Engineer: The target is lactoylglutathione lyase from Sphingobium.

Target sequence: MIDHIGFAVSDAGRSRDFYDELLGAIGLRRLRTVAAAENGSGGDAHGYGRDEDAFFWFGDNEAVGEGTHVAFRVENRAMVHAFHAAGLRAGGKDNGAPGLRPRYGASYYAAFILDPDGINVEAVCYAMEEPSASVDGDAP

Starting minibinder sequence: RRYSLRLEPLPPLPGAPPDIARARLYVLDEDDRPVDSIELALSKLSEFEVLDSRQDPDGDRINFRLNGNSWYLVVRD

Predicted complex (target, then binder):
């Protein structure tokens, strides 16, 4: 079965510093590293995910293209905001502030950051409305 | 070594973003039967090419190009 997926970046160390901040904001951690000497590509690679599942990878010493788009589905709009703020703090370029994208769908709420290689990275949430604090008395 | 890939475009969802294409990336066995898949959201569906594959200790690695970028997928039994 599919264990993980990966893509090329120009500098694995630079991308690691960026993605540690970016993906940390949505609850993902760097779980694995493969050194260039042990990697068939001859480049370093880093894997991110949760628990023991490293499902998102990148590595260097391979061809890097343009126009690549990667989207992370998140549970709520607050995580979309956290993702965008973390991307800016990590030195990414703003490519679309958190907000509704009505052309994409009534509940499509997303933010976009360009990574160090110009890869368009998105966090997206499909929540119809933000949860309100309406407590009806069954709240824990 | 025992797997290959096929990228299949998916129809747009009602109200889906017009500049984001949907596709399903299938893992095929030696008989070209789908054994697993993942859905991708992409800026476009072009320049997909399976490059090679190899068996690593951690699983079968399949290298491919998508929109000019190098990608890989690891499959485990």
């Amino acid at each position: 079965m599919i264990d993980h997926i990966g893509f090329a970046v120009s500098d694995a160390g630079r991308s690691r510093d960026f993605y540690d901040e970016l993906l940390g904001a949505i609850g993902l951690r760097r779980l694995r590293t493969v050194a260039a000497a042990e990697n068939g590509s001859g480049g370093d690679a880093h894997g991110y995910g949760r628990d023991e599942d490293a499902f998102f990878w990148f590595g260097d010493n391979e061809a890097v293209g343009e126009g690549t788009h990667v989207a992370f589905r998140v549970e709520n709009r607050a995580m979309v905001h956290a993702f965008h703020a973390a991307g800016l703090r990590a030195g990414g370029k703003d490519n679309g502030a958190p907000g509704l994208r009505p052309r994409y769908g009534a509940s499509y709420y997303a933010a976009f950051i360009l990574d160090p290689d110009g890869i368009n990275v998105e966090a997206v949430c499909y929540a119809m409305e933000e949860p309100s604090a309406s407590v009806d008395g069954d709240a824990p | 070594r025992r797997y290959s890939l096929r990228l299949e475009p998916l129809p747009p969802l009602p109200g889906a973003p017009p500049d984001i294409a949907r596709a399903r990336l299938y893992v095929l066995d030696e008989d070209d039967r789908p054994v697993d898949s993942i859905e991708l959201a992409l800026s476009k569906l072009s320049e997909f090419e399976v490059l090679d594959s190899r068996q690593d200790p951690d699983g079968d690695r399949i290298n491919f190009r998508l929109n000019g970028n190098s990608w890989y997928l690891v499959v485990r039994d």

Analyst: All structures and binding effects here are computed predictions, not experimental measurements.

Engineer: The first candidate changes the binder's I to R at position 20, D to R at 31, Q to F at 55 and Y to H at 72. What happens?

Analyst: Predicted affinity increases, and all four edits carry forward. The binder's loop residue I20 only grazes target H69 and Y108, whereas arginine rests against target H69 and Y104, hydrogen-bonds to Y104 and forms a salt bridge with E122. On binder strand 6, H72 keeps the backbone hydrogen bond to target G6 but gives up tyrosine's packing against H4. Positions 31 and 55 make no lasting contact. Arginine 20 seems the likeliest contributor, though it is not isolated.

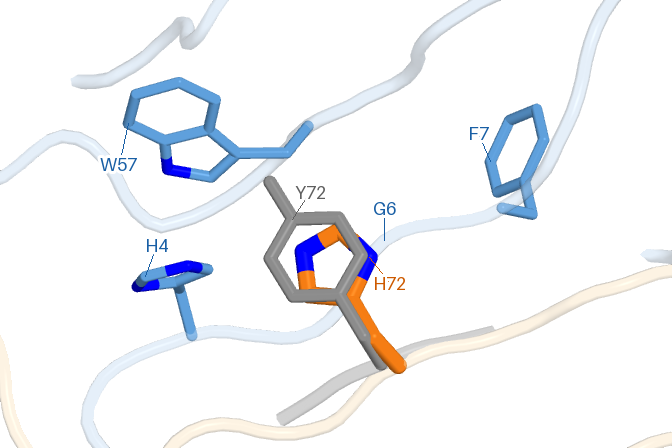
Y to H at binder position 72, with the old side chain gray, the new one orange, and target H4, G6, F7 and W57 blue. The close-ups each come from a single predicted structure, whose polar contacts are dashed; a bond that most other predictions lack is treated as absent in the text.

Engineer: On that design, what about D to G at position 32, A to P at 41 and I to N at 62?

Analyst: Predicted affinity decreases sharply, and no reliable complex emerges. Of these binder residues, only A41 on strand 3 has a steady target contact, with H69. Proline might disturb that strand, or asparagine might weaken the fold by replacing a hydrophobic residue.

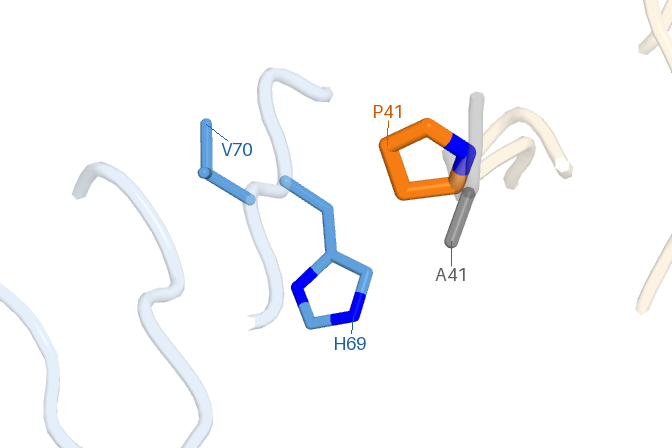
A to P at binder position 41, beside target H69 and V70.

Engineer: Suppose A to P at position 41 comes with Y to F at 26.

Analyst: Predicted affinity is essentially unchanged, so neither edit is kept. Binder position 26 has no stable target contact, and proline trades alanine's packing against target H69 for glancing contact with H69, V70 and A71. The proline appears tolerable here.

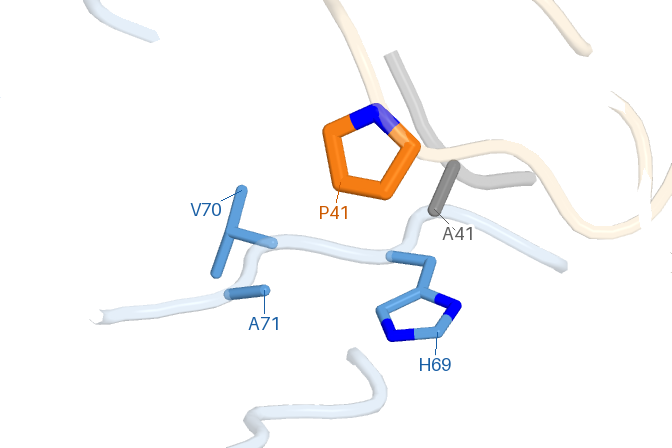
A to P at binder position 41, near target H69, V70 and A71.

Engineer: And A to P at position 41 with I to N at 62?

Analyst: There is a large decrease in predicted affinity, with no dependable binding mode. Since proline is tolerated in the previous candidate, suspicion falls on binder N62 in this setting. That strand 5 position has no steady target contact to lose, so the effect may run through the binder's fold.

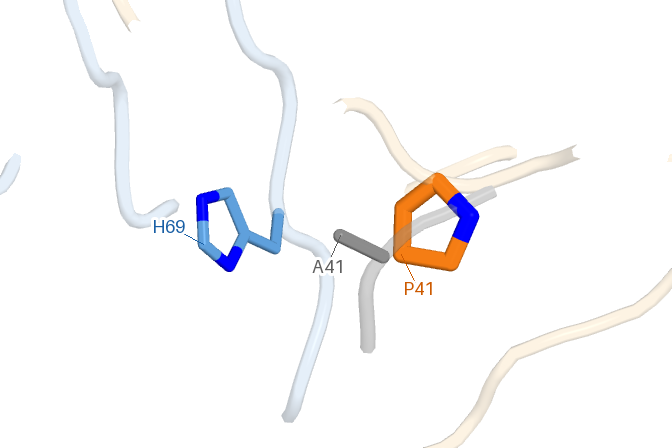
A to P at binder position 41, overlaid on the earlier design's pose beside target H69.

Engineer: Next is N to D at position 67, W to R at 71, H to F at 72 and V to L at 75.

Analyst: Predicted affinity decreases steeply, and the binder cannot be placed with confidence. In the best design so far, binder W71 lies against target I5, F7 and T68, and binder V75 against target M1. Binder N67 and H72 make backbone bonds to target E66 and G6. Putting a charge on tryptophan's largely hydrophobic patch is a plausible cause, though any of the four edits could contribute.

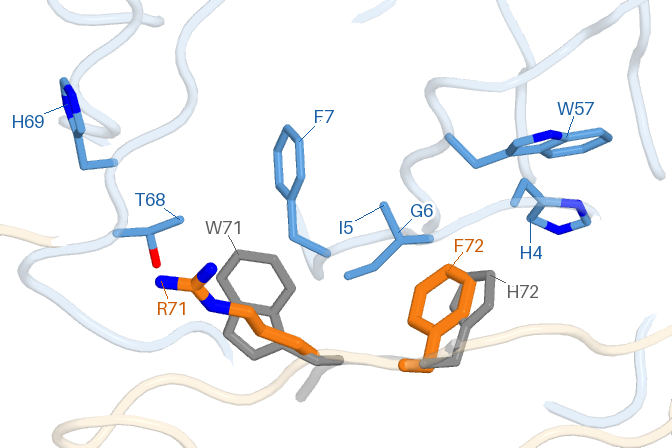
H to F at binder position 72 and W to R at 71, with target H4, I5, G6, F7, W57, T68 and H69.

Engineer: What do L to P at position 45 and D to Y at 60 do?

Analyst: Predicted affinity increases, making this the best design so far. Neither binder position, 45 in a loop or 60 on strand 5, holds a target contact before or after, and binder S43 loses a hydrogen bond to the backbone of target G67. The contacts do not explain the gain.

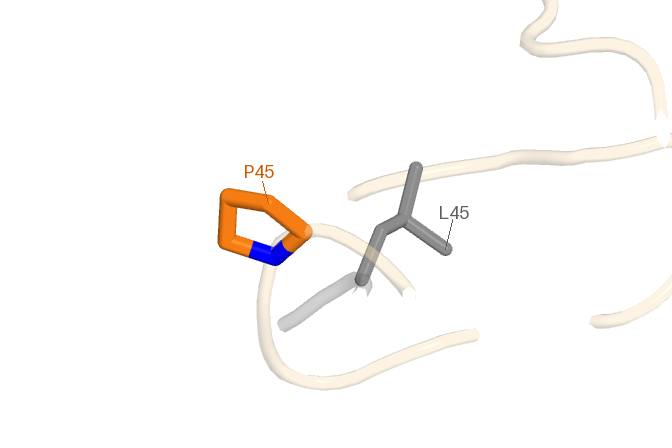
L to P at binder position 45, with no target residue close enough to draw.

Engineer: How about S to I at position 37, A to S at 41 and H to I at 72?

Analyst: Predicted affinity decreases greatly, leaving no trustworthy pose. Beforehand, binder S37 brushes target I2, binder A41 meets target H69, and binder H72 lies over target G6. A branched isoleucine may fit poorly over that glycine, but the edits cannot be separated.

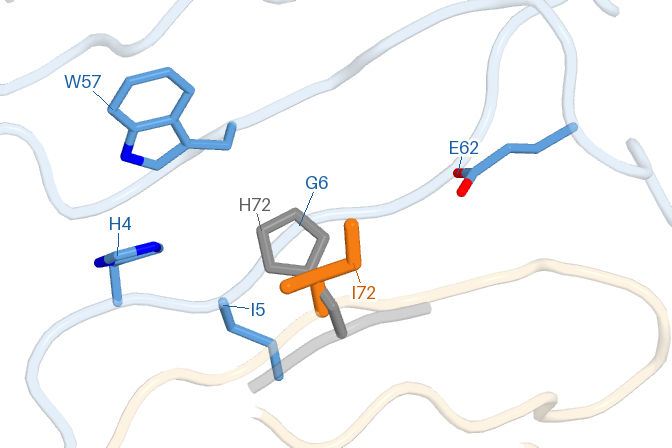
H to I at binder position 72, overlaid on the earlier pose with target H4, I5, G6, W57 and E62.

Engineer: Take A to T at position 16, D to H at 58 and N to R at 67.

Analyst: That decreases predicted affinity. Binder T16 still leans on target Y104, while H58 loses aspartate's faint contact with target H4. Binder R67 exchanges a backbone-to-backbone bond with target E66 for a hydrogen bond to the backbone of target G67, which may hold the two loops together less well.

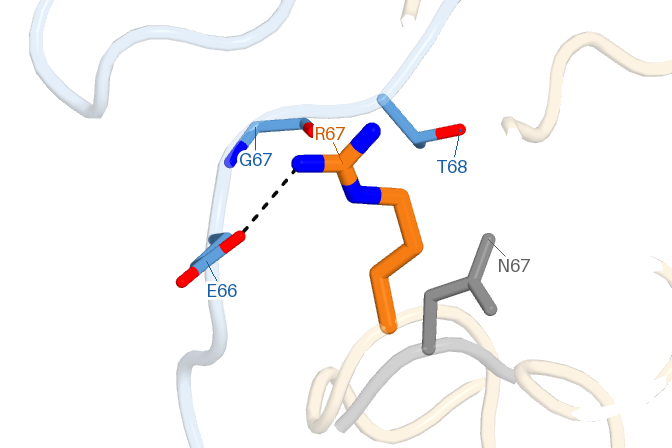
N to R at binder position 67, beside target E66, G67 and T68.

Engineer: What follows from H to E at position 72 and R to E at 76?

Analyst: A large decrease in predicted affinity, without a credible bound arrangement. Binder R76, on strand 6, pairs its backbone with target M1 and forms a salt bridge with target D3. Glutamate would turn that attraction into repulsion, and the new charge at binder position 72 may add to the cost.

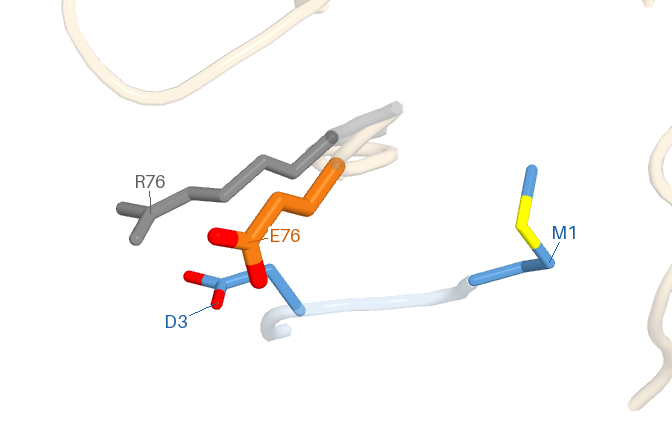
R to E at binder position 76, with target M1 and D3.

Engineer: And S to V at position 70 with V to H at 74?

Analyst: Predicted affinity decreases sharply. Yet the backbone bonds survive, from binder position 70 to target A8 and A63 and from 74 to target D3 and H4. Valine lacks the hydroxyl that bonds to the backbone of target A63, and binder N69 switches its hydrogen bond from target G65 to A8. Losing the hydroxyl may matter, as may histidine's weaker preference for strands, but the contacts explain so large a drop only partly.

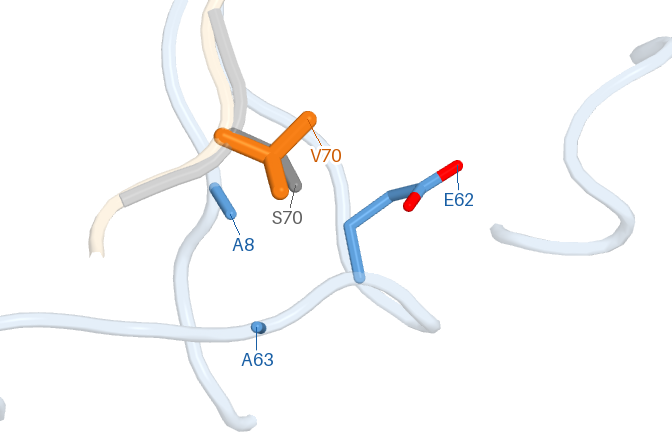
S to V at binder position 70, among target A8, E62 and A63.

Engineer: Consider R to N at position 20 and R to H at 76.

Analyst: Predicted affinity decreases. The shorter binder N20 still touches target Y104 but no longer H69. Binder H76 keeps the backbone bond to target M1 and sits against M1 and D3, but the salt bridge is gone. Both sites seem to benefit from arginine's reach or charge.

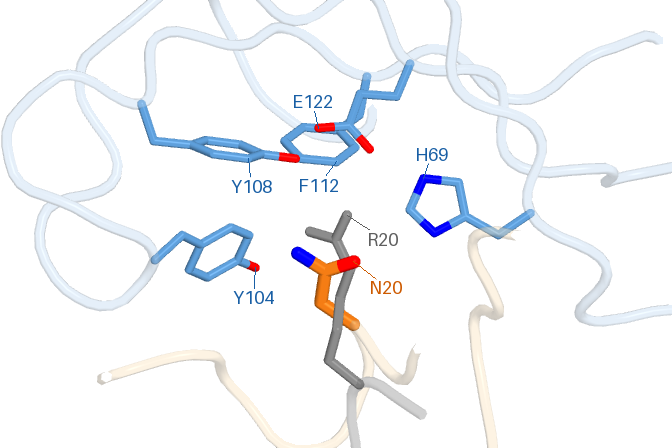
R to N at binder position 20, with target H69, Y104, Y108, F112 and E122.

Engineer: What about R to K at position 20 and D to F at 36?

Analyst: The decrease in predicted affinity is large, and the binder's placement becomes uncertain. Lysine keeps the charge but lacks arginine's flat end to lay against target H69 and Y104. Binder D36, on strand 3, contacts target M1 and I2 and hydrogen-bonds to the I2 backbone, which a phenylalanine side chain cannot do. Either loss could be responsible.

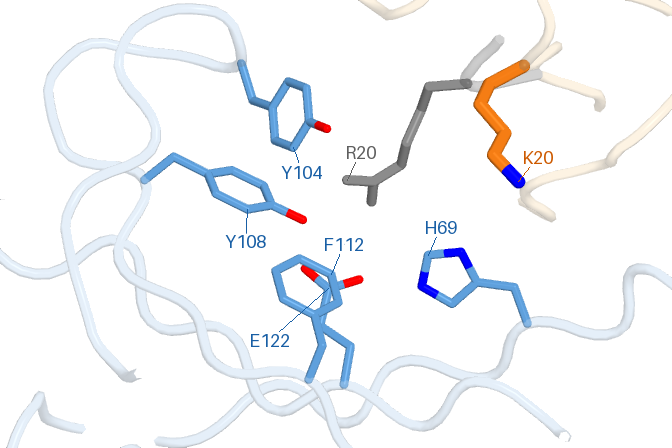
R to K at binder position 20, overlaid on the earlier pose with target H69, Y104, Y108, F112 and E122.

Engineer: Now G to A at position 15, R to L at 20, I to H at 38 and S to Q at 70.

Analyst: Predicted affinity decreases heavily, with no convincing complex. Binder G15 only skims target R103, but the others have more to lose: R20 against target H69 and Y104, I38 against target I2, and S70 bonded to target A63. Histidine is more polar than isoleucine, and glutamine may be too long for serine's place, so several costs could combine.

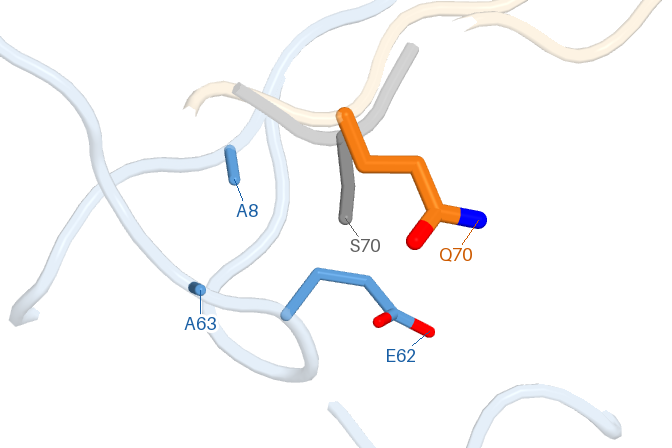
S to Q at binder position 70, near target A8, E62 and A63.

Engineer: What if R to I at position 20 and H to Y at 72 restore those starting residues?

Analyst: Predicted affinity decreases. Binder Y72 regains its packing against target H4, but binder I20 loses target H69 and hardly reaches Y104. This supports keeping R20 and H72 as a pair, with the contacts suggesting that arginine matters more.

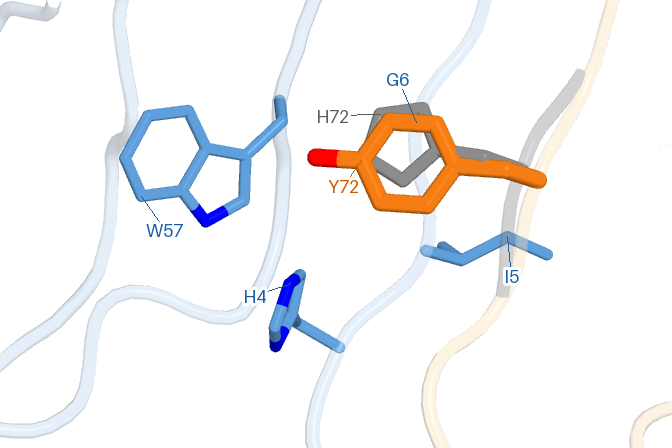
H to Y at binder position 72, beside target H4, I5, G6 and W57.

Engineer: How does N to Q at position 67 fare with H to T at 72?

Analyst: It brings a steep decrease in predicted affinity. Binder Q67 touches target G67 but loses the backbone bond to E66. Binder T72 keeps its backbone bond to target G6 without packing there. Binder S70 gains a hydrogen bond to target E62 but loses backbone pairing with A63, and binder N69 loses its bond to target G65. The hold on this target loop appears to loosen.

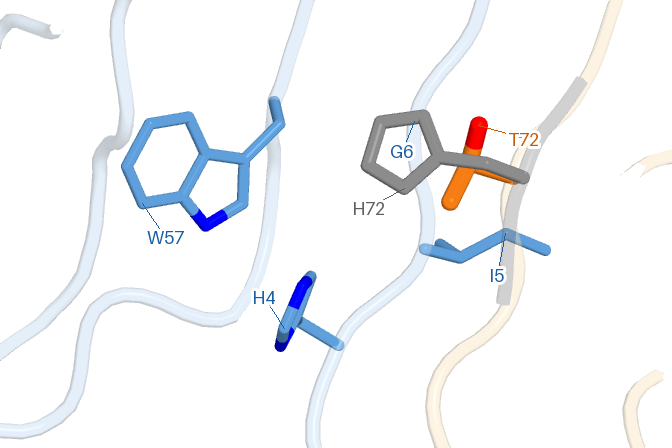
H to T at binder position 72, with target H4, I5, G6 and W57.

Engineer: Another candidate has R to E at position 20, G to M at 68, V to R at 75 and R to F at 76.

Analyst: Predicted affinity decreases greatly, and no pose is well supported. Binder E20 would put negative charge near target E122, and M68 would add bulk beside target A63, V64 and G65. Binder R75 would set a charge against target M1, while F76 cannot form the salt bridge with target D3. Each is a plausible liability.

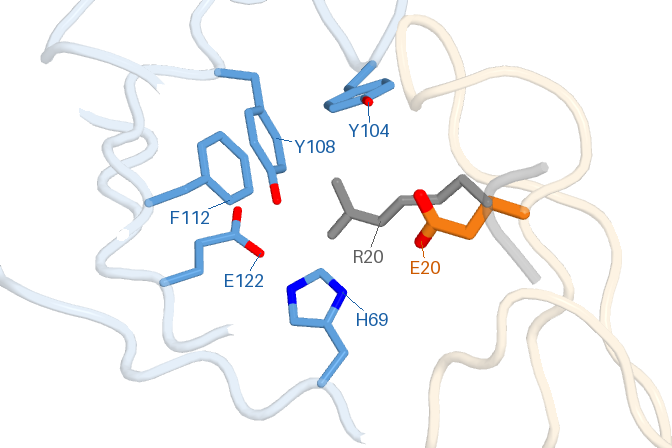
R to E at binder position 20, overlaid on the earlier pose with target H69, Y104, Y108, F112 and E122.

Engineer: And D to L at position 58, F to W at 64 and L to Y at 73?

Analyst: Predicted affinity decreases by a wide margin, with the bound arrangement unresolved. Binder L73 nestles against target I2 and I5, while binder D58 and F64 lightly touch target H4 and I5, respectively. Two larger side chains near I5 may overcrowd that hydrophobic patch.

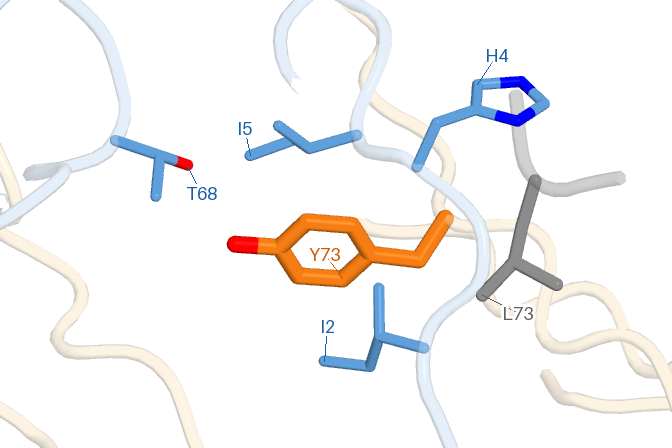
L to Y at binder position 73, among target I2, H4, I5 and T68.

Engineer: What happens with A to P at position 41, V to P at 50 and I to N at 62?

Analyst: Predicted affinity increases, and all three are kept. Binder P41 now rests on target V70 as well as H69, while P50 and N62 make no lasting contact. Binder V35 gains contact with target M1, and binder N69 bonds to the backbone of target A8. The earlier unfavorable pair, P41 and N62, is now accompanied by P50, P45 and Y60, so its effect seems to depend on the surrounding sequence. The contacts do not show why.

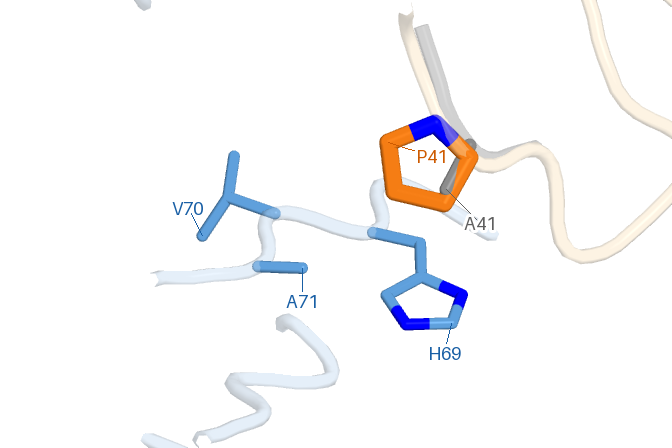
A to P at binder position 41, with target H69, V70 and A71.

Engineer: On that design, what about L to F at position 7 and Y to F at 26?

Analyst: The pair increases predicted affinity and is retained. Neither residue, on binder strands 1 and 2, steadily contacts the target, but binder S43 and N67 recover backbone bonds with target G67 and E66. Altered packing within the binder may position those loops better.

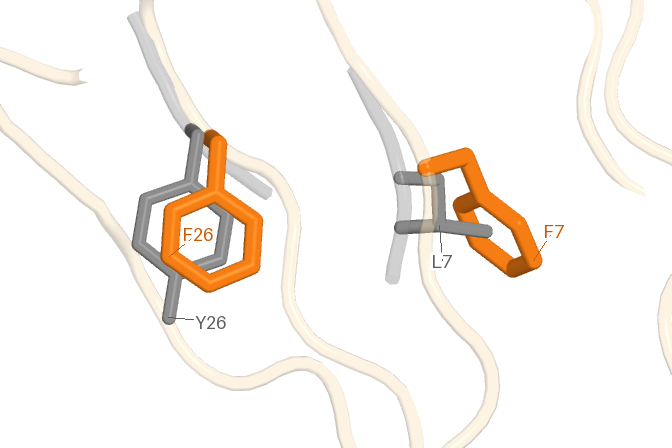
L to F at binder position 7 and Y to F at 26, with no target residue close enough to draw.

Engineer: Which design is best overall?

Analyst: That last candidate. Its predicted affinity is far above the starting design's, and its interface is modelled with confidence.

Its sequence is: RRYSLRFEPLPPLPGAPPDRARARLFVLDERDRPVDSIELPLSKPSEFEPLDSRFDPDGYRNNFRLNGNSWHLVVRD

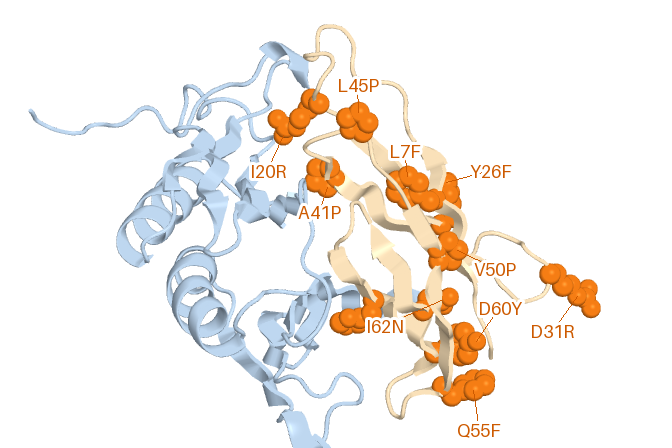
The whole final complex, with the target pale blue, the binder pale orange and side chains that differ from the start as orange spheres.

Engineer: So what does this target want from a binder?

Analyst: The predictions favor a binder strand that pairs with the target's strand from M1 to A8, through the backbones of binder positions 70, 72, 74 and 76. Along it, they favor a small hydroxyl at 70 for target A63, histidine at 72 over target G6, valine at 74 against target H4, and arginine at 76 for target D3. Hydrophobic binder residues W71, L73, V75, V27 and I38 cover target M1, I2, I5 and F7, while binder D36 bonds to the I2 backbone.

Beyond the strand, they favor binder R20 reaching target Y104 and E122, and binder S43, N67 and N69 bonding to the target's backbone from G65 to G67. Binder P41 suits target H69 and V70 in some sequence settings, and positions without target contacts also matter.

The predictions argue against charges on the hydrophobic patch, extra bulk near target I5, replacing binder R20 or R76, and removing the hydrogen-bonding side chains at binder positions 36 and 70. Since the edits come in groups, each of these single-position preferences remains an inference.